The target is the transcription termination/antitermination protein NusG from Methylocystis.

Target sequence: MAERWYVVECFEGKDREVYGRLAALGFEVWRPVLKVRSASRWEGRPLEAKQRRSRYVAIFGRYLFIRVDMSDSVYSAIKEQPGVDAWLCFAGSDEPATVPDALILHYRQLRLDRADVSIVFTKGDVVRALQGPFATFQGVVSRVDSRGVLCVEMSIFGRPTPIIFPVGHVELVEHGLRLPIGRDVKQRLQKRA

Starting minibinder sequence: MTAEEKIFKYAKAAADPNVSEEEKMKAQQEAQDALASGEITPEELKELVEKNPENPFMAGLYMMALIAMGGSKKAQEARQILIELARQ

Predicted complex (target, then binder):
């Protein structure tokens, strides 16, 4: 009987609320966040200080990490919490997947320093992660948030997988090409549709 | 080369500042292909992470696998729909 880390998926927009509730119930839960700041300039204009507000962005979106000694009662108690969608399991299993302690340690040890960033990325740009467990992985920008985060599509097990990065945690590899085969293909497919 | 060797090759290349970006990308793709093909299972990769607790690149690869394959079937299908919309 040992405590292990697991992952709980929340419904969209519910991760902060579920985090607070689980913590208040006494569970050891971790919602890794990153403090980000809007660019000092937007479209060539300087932003006022209040427009450059900081905010916290959940690195894993609606996924929460929770450390429990798993049992049927713990499983049900957390699954039934409002806003909880599911425990993460690998395909073909109803048993929640464990997360190695080393992974949690690496994320907790990251320097989550804010950086002033400009929004320089566009959809279709190829970027590479600079730090953390995802360092060196490349993907295509699928969405840019004016608040300083990117949604980057990476292919894992042949599946496009969205990962959220602060702009300061990636670097440009190629402008809008261009793994742009994706963009080019989308344009062709859209014309056919 | 075995799937485990591909994972270690990726982790070594990712950590080495002297390795070219092209070599890092190739090693990354080989490791991803091994996961996608099933040459190594996520459980086997988890065991590698546990045996190499200092290696953040293996841990990152495992987390990406869990996110890509995890959750309920409904959650996985919803994620795929969002990915397709983001490609538009």
């Amino acid at each position: 009987m040992a405590e292990r880390w697991y992952v709980v998926e929340c419904f969209e927009g519910k991760d902060r609320e579920v985090y607070g509730r689980l913590a208040a119930l006494g569970f050891e839960v971790w919602r890794p966040v990153l403090k980000v700041r809007s660019a000092s300039r937007w479209e060539g204009r300087p932003l006022e200080a209040k427009q450059r507000r900081s905010r916290y962005v959940a690195i894993f979106g609606r996924y929460l990490f929770i450390r429990v000694d798993m049992s049927d009662s713990v499983y049900s108690a957390i699954k039934e919490q409002p806003g909880v969608d599911a425990w993460l399991c690998f395909a073909g299993s109803d048993e929640p997947a464990t997360v190695p302690d080393a992974l949690i340690l690496h994320y907790r040890q990251l320097r989550l320093d804010r950086a002033d960033v400009s929004i320089v990325f566009t959809k279709g740009d190829v970027v590479r992660a600079l730090q953390g467990p995802f360092a060196t992985f490349q993907g295509v920008v699928s969405r840019v948030d004016s608040r300083g985060v990117l949604c980057v599509e990476m292919s894992i097990f042949g599946r496009p997988t969205p990962i959220i990065f602060p702009v300061g945690h990636v670097e440009l590899v190629e402008h809008g090409l261009r793994l742009p085969i994706g963009r080019d293909v989308k344009q062709r497919l859209q014309k056919r549709a | 080369m075995t799937a485990e060797e591909k994972i270690f090759k990726y982790a070594k290349a990712a950590a080495d500042p002297n390795v070219s970006e092209e070599e890092k990308m190739k090693a990354q793709q080989e490791a991803q292909d091994a996961l996608a093909s099933g040459e190594i299972t996520p459980e086997e990769l988890k065991e590698l992470v546990e045996k190499n607790p200092e290696n953040p690149f293996m841990a990152g690869l495992y987390m990406m696998a869990l996110i890509a394959m995890g959750g309920s079937k409904k959650a996985q299908e919803a994620r795929q729909i969002l990915i397709e919309l983001a490609r538009q």

All structures and binding outcomes here come from computational prediction, and none from an experiment.

## Position 71

The binder's loop residue Gly71 just grazes the target's Glu9, Trp87, Leu88 and Cys89. What does Gly71→Gln do?

Predicted affinity is much lower, and the candidate has no reliable placement on the target. The loop may need glycine's flexibility, or lack room for a side chain.

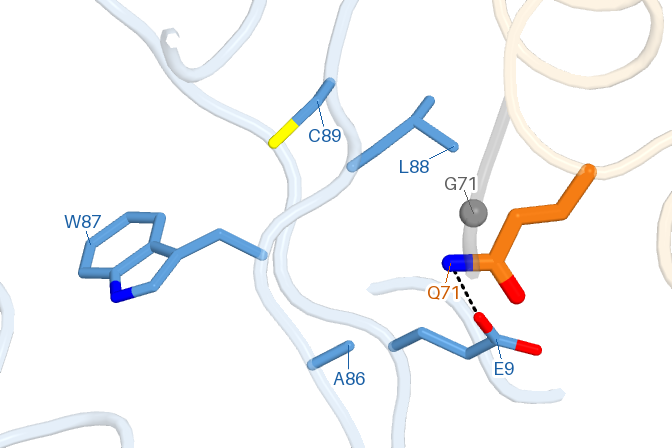
Gly71→Gln near the target's Glu9, Trp87, Leu88 and Cys89, with the old residue in gray, the new one in orange and target residues in blue. Each close-up shows one of several predicted models, with close polar atoms joined by dashes; only those that persist from model to model count as bonds in the text.

## Position 57

In the binder's fourth helix, Phe57 rests on the target's Ala135. How does Phe57→Leu fare?

The calculation disfavors it and finds no dependable binding arrangement. Leucine is also hydrophobic, but may not cover the surface that the flat ring does.

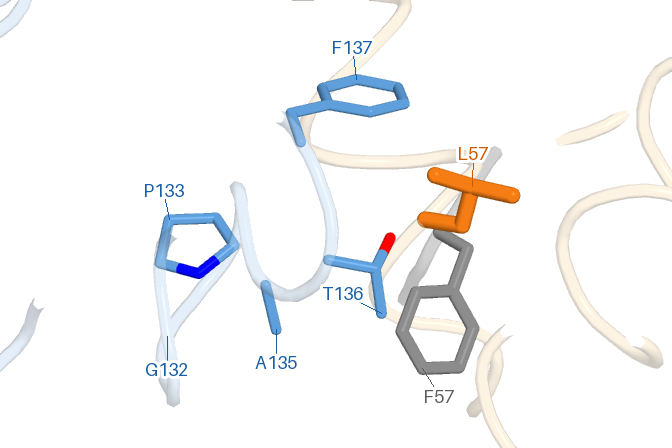
Phe57→Leu beside the target's Pro133, Ala135 and Phe137.

## Position 32

Gln32, in the binder's second helix, lies against the target's Phe137. What follows from Gln32→Thr?

Computed binding stays about level. Threonine touches the target's Phe157 instead, and binder Gln76 reaches target Ala91, while binder Tyr10 and Gln28 lose contacts with Phe137. These trades seem to cancel, and the starting design remains the template.

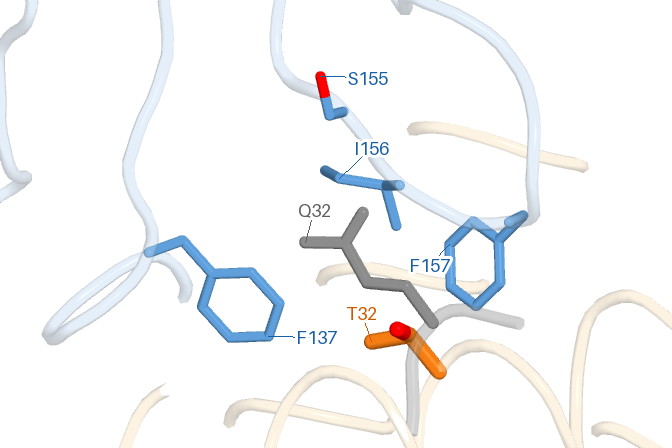
Gln32→Thr with the target's Phe137 and Phe157.

## Position 87

Arg87, in the binder's fifth helix, has no lasting contact with the target. Does Arg87→Lys matter?

Predicted affinity hardly moves, so the template stays. Lysine keeps the positive charge and likewise finds no stable partner. The binder does shift, losing contacts with the target's Phe137, Phe157 and Arg159 at no apparent cost.

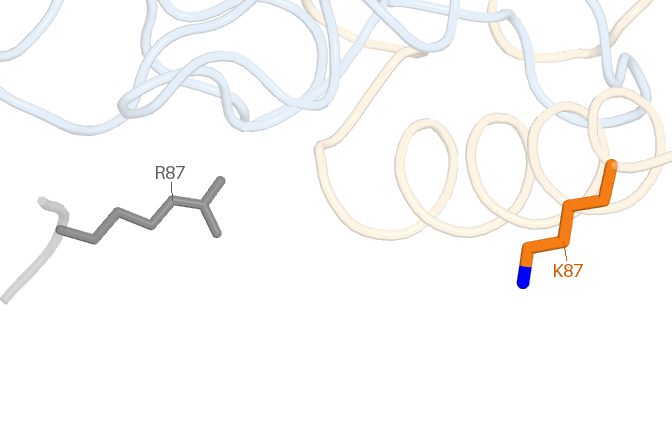
Arg87→Lys, with the old binder overlaid on the new pose and no target residue near enough to draw.

## Position 35

The binder's Leu35, in the second helix, presses on the target's Phe157. What is the effect of Leu35→Glu?

The mutation is predicted to destabilize the complex, and the binder's placement becomes uncertain. A carboxylate prefers water, so it is probably a poor substitute for leucine against an aromatic ring.

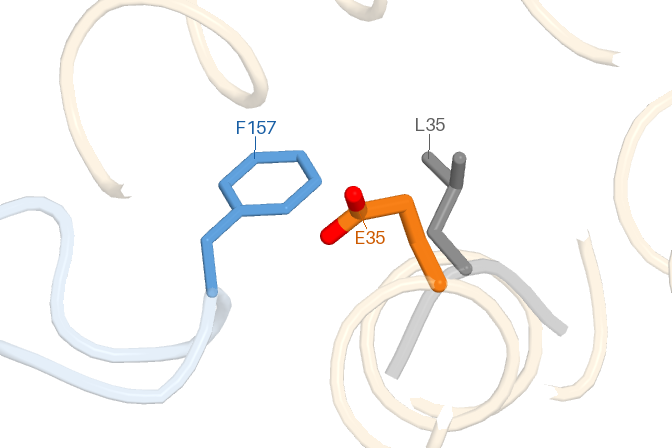
Leu35→Glu next to the target's Phe157.

## Position 36

The neighboring binder residue, Ala36, also touches the target's Phe157. How does the calculation treat Ala36→Gln?

It shows no real preference, and the template is unchanged. Glutamine keeps the contact and adds a hydrogen bond to the Phe157 backbone. That gain may be offset by binder Tyr10 and Gln28 losing contacts with the target's Phe137.

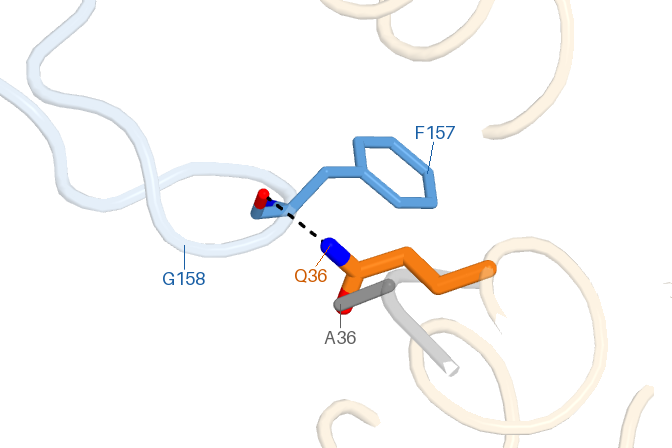
Ala36→Gln near the target's Phe157 and Gly158.

## Position 87 again

The template's Arg87 still has no consistent target partner. What happens with Arg87→Trp?

Computed binding goes down sharply, with no trustworthy model of the complex. The contacts do not explain this. Since lysine is tolerated, the position may prefer a flexible, charged side chain to a bulky ring.

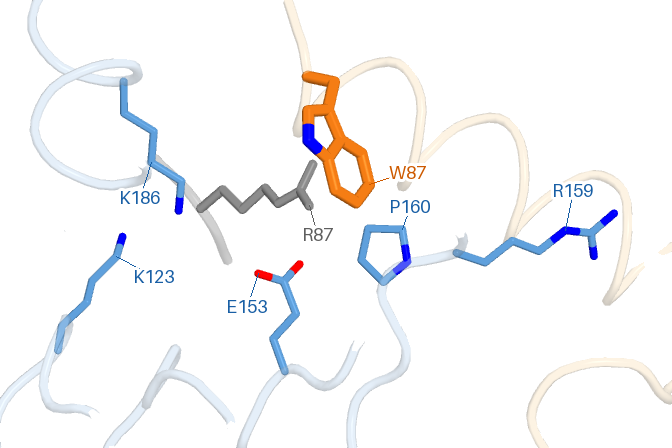
Arg87→Trp, overlaid on the earlier design's pose, near the target's Lys123, Glu153, Arg159 and Lys186.

## Position 46

From the binder's third helix, Lys46 hydrogen-bonds to the target's Thr98 and lies along Pro100. Where does Lys46→Trp lead?

It leads to lower predicted affinity and no well-defined docking. Lysine offers a slim nonpolar stem with a polar tip, a combination that rigid tryptophan probably cannot reproduce here.

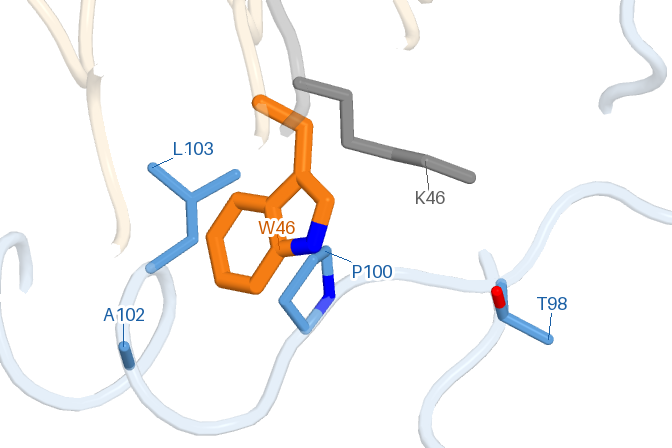
Lys46→Trp by the target's Thr98, Pro100 and Leu103.

## Position 42

Pro42, early in the binder's third helix, sits against the target's Phe90. What does Pro42→Leu bring?

The calculation strongly favors it, and this candidate becomes the template. Leucine touches both Phe90 and Ala91 of the target, and binder Glu43 and Lys46 now meet Phe90 too. Better coverage of this hydrophobic loop likely outweighs the costs: binder Tyr62 leaves Phe90, some contacts with target Phe137 disappear, and binder Glu21 approaches the like-charged target Glu171.

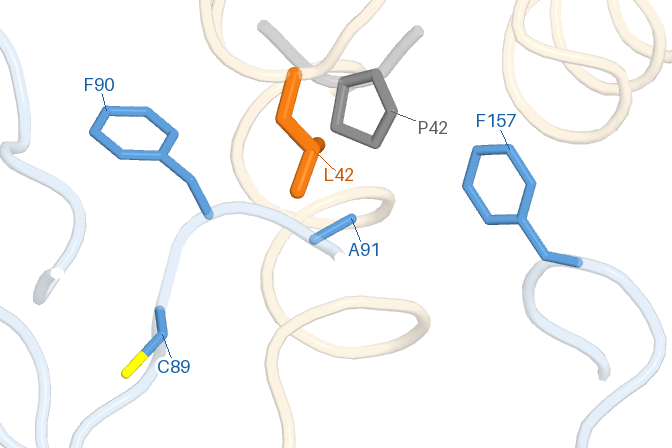
Pro42→Leu with the target's Cys89, Phe90 and Ala91.

## Position 63

In the new template, Met63 of the fourth helix nestles against the target's Phe65, Val99 and Leu103. What comes of Met63→Ala?

The complex is predicted to be greatly destabilized, and no convincing binding mode emerges. Alanine's single methyl group presumably leaves this hydrophobic pocket unfilled.

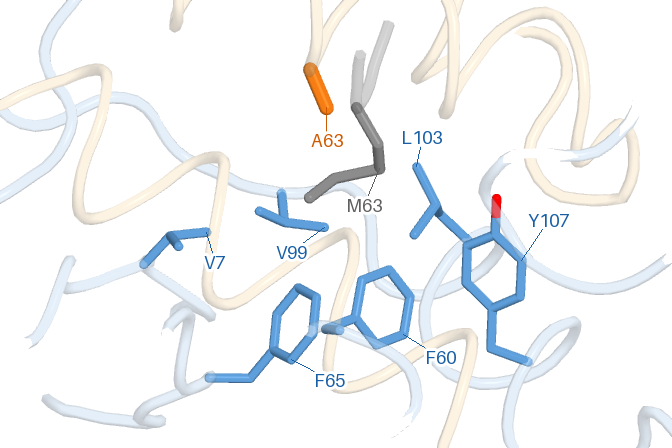
Met63→Ala, overlaid on the earlier design's pose, among the target's Phe60, Phe65, Val99 and Leu103.

## Position 25

The binder's Met25, in the second helix, leans on the target's Gln138. Does Met25→Leu make a difference?

Computed binding is essentially unchanged, and the mutation is not carried forward. Leucine makes the same contact, so either nonpolar side chain seems adequate. Binder Met63 also picks up the target's Val7 and Tyr107, without evident benefit.

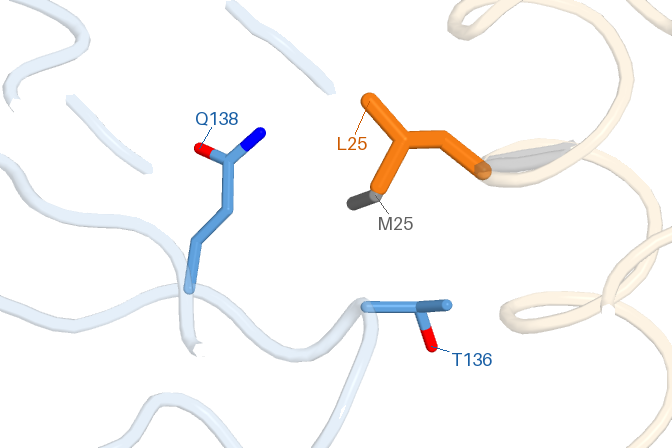
Met25→Leu beside the target's Thr136 and Gln138.

## Position 63 again

The template still has Met63 against the target's Phe65, Val99 and Leu103. How about Met63→Leu?

Predicted affinity is higher, making this the new template. Leucine settles against the target's Phe60 and Phe65, giving up Val99 and Leu103. Unlike alanine it retains hydrophobic bulk, and its branched shape may fit the rings better than methionine's flexible chain.

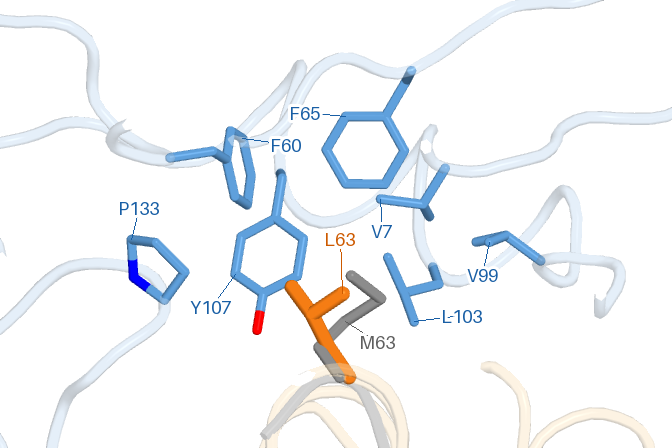
Met63→Leu among the target's Phe60, Phe65, Val99 and Leu103.

## Position 61

Nearby in the binder's fourth helix, Leu61 contacts the target's Phe157. What does the calculation make of Leu61→Gln?

The mutation is heavily disfavored. The binder shifts, and glutamine lies on the target's Phe137 instead. Binder Gln28 and Gln32 lose hydrogen bonds to target Thr136 and Phe157, while binder Tyr10 and Lys24 gain contacts around Thr136. Leucine's nonpolar grip on Phe157 probably helps hold the binder in register.

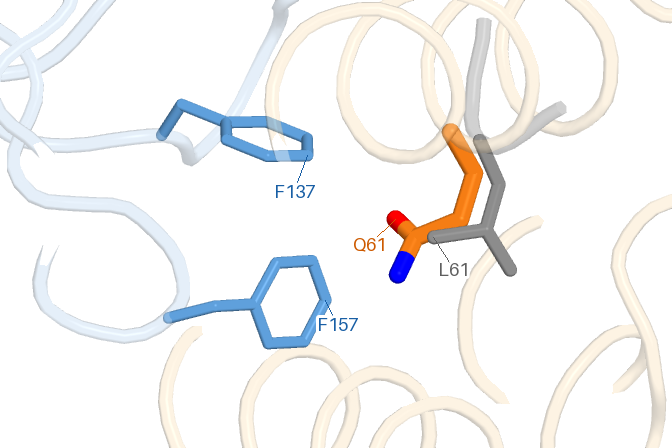
Leu61→Gln with the target's Phe137 and Phe157.

## Position 79

In the template's fifth helix, Arg79 forms a salt bridge with the target's Asp72, lies against Tyr75 and Asp94, and hydrogen-bonds to the Asp94 backbone. How does Arg79→Ser turn out?

Computed binding goes down. Serine keeps none of these contacts and only brushes the target's Arg159. It likely lacks both the reach and the charge this acidic patch calls for.

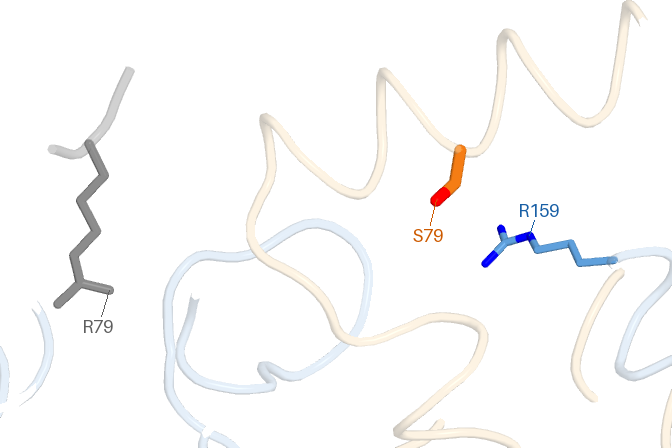
Arg79→Ser, with the old binder overlaid on the new pose, near the target's Arg159.

## Position 42 again

The template's Leu42 covers the target's Phe90 and Ala91. What results from Leu42→Met?

Predicted affinity is lower. Methionine, like the original proline, touches Phe90 but misses Ala91. Binder Lys46 also leaves Phe90 as binder Tyr62 returns to it. Leucine's branched shape, beyond hydrophobicity alone, seems to matter.

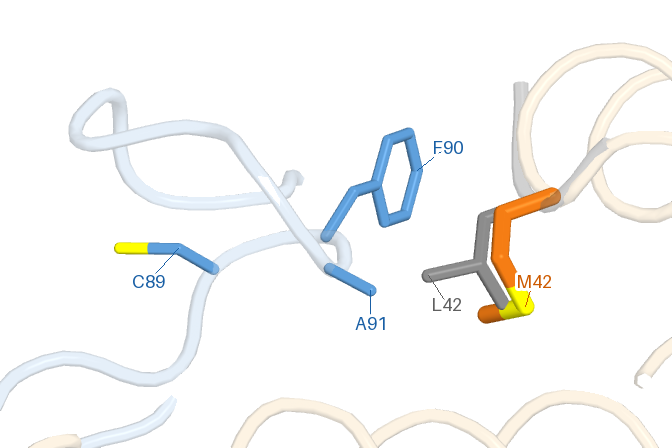
Leu42→Met by the target's Cys89, Phe90 and Ala91.

## Position 43

Next along the binder, Glu43 rests on the target's Phe90. What does Glu43→Asp change?

It is predicted to destabilize the complex. Aspartate still touches Phe90, but binder Leu42 loses the target's Ala91. The shorter side chain may bring its charge too near the ring and unsettle the local packing.

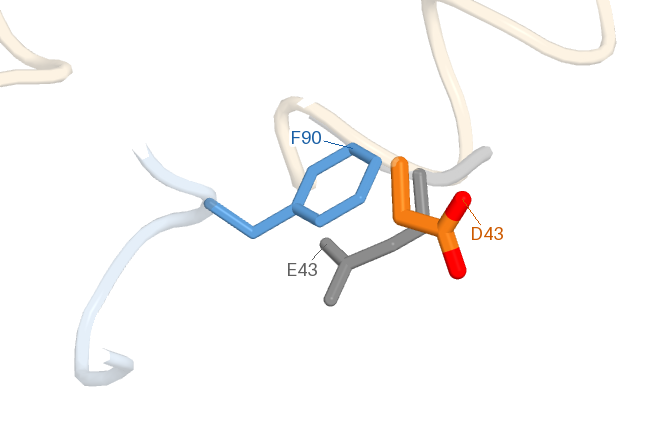
Glu43→Asp next to the target's Phe90.

## Position 67

Ile67, late in the binder's fourth helix, meets the target's Tyr63. How does Ile67→Met compare?

The calculation disfavors it. Methionine adds the target's Phe60, and its backbone hydrogen-bonds to Tyr63 and Arg159. However, the binder shifts: despite other new contacts, its Gln28 loses hydrogen bonds to target Thr136 and its Ala68 leaves target Ile156. The longer side chain may gain local contacts at the expense of the overall fit.

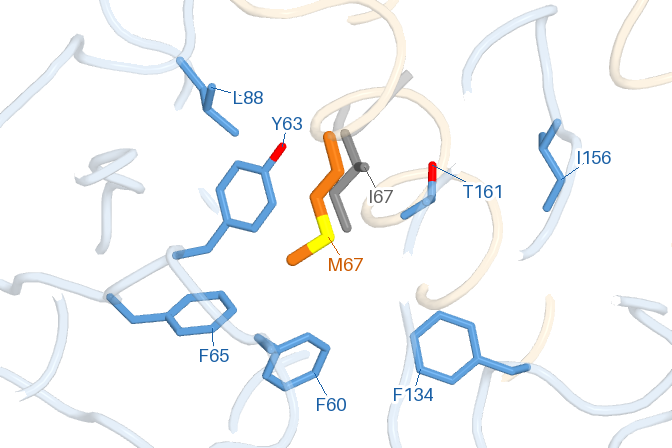
Ile67→Met among the target's Phe60, Tyr63, Phe65 and Ile156.

## What the predictions favor

The best design carries Pro42→Leu/Met63→Leu. Its predicted affinity is much higher than the starting design's, and its interface is modelled with confidence.

Final sequence: MTAEEKIFKYAKAAADPNVSEEEKMKAQQEAQDALASGEITLEELKELVEKNPENPFMAGLYLMALIAMGGSKKAQEARQILIELARQ

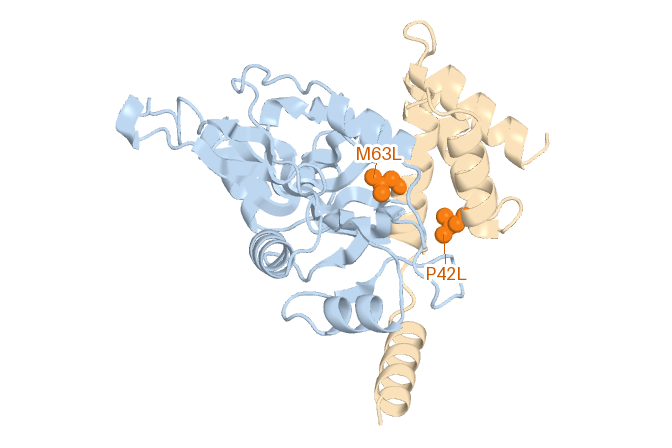
The final complex, with the target in pale blue, the binder in pale orange and the side chains from Pro42→Leu/Met63→Leu as orange spheres.

The predictions favor well-fitted hydrophobic side chains on this target's aromatic residues. The binder's fourth helix is central, with Leu63 on the target's Phe60 and Phe65, Ile67 on Tyr63, and Leu61 joining Leu35 on Phe157. From the third helix, Leu42 covers the target's Phe90 and Ala91. At binder positions 42, 63 and 67, the branched residue is preferred to methionine.

Around this core, the calculation favors long, charged binder residues: Glu43 on the target's Phe90, Lys46 at Thr98 and Pro100, and Arg79 at Asp72 and Asp94. Binder positions 25, 32 and 36 tolerate the replacements tried.

The predictions argue against polar replacements for binder Leu35 or Leu61, smaller side chains in place of those at 43, 57 or 79, alanine at 63, tryptophan at 46 or 87, and glutamine in place of Gly71.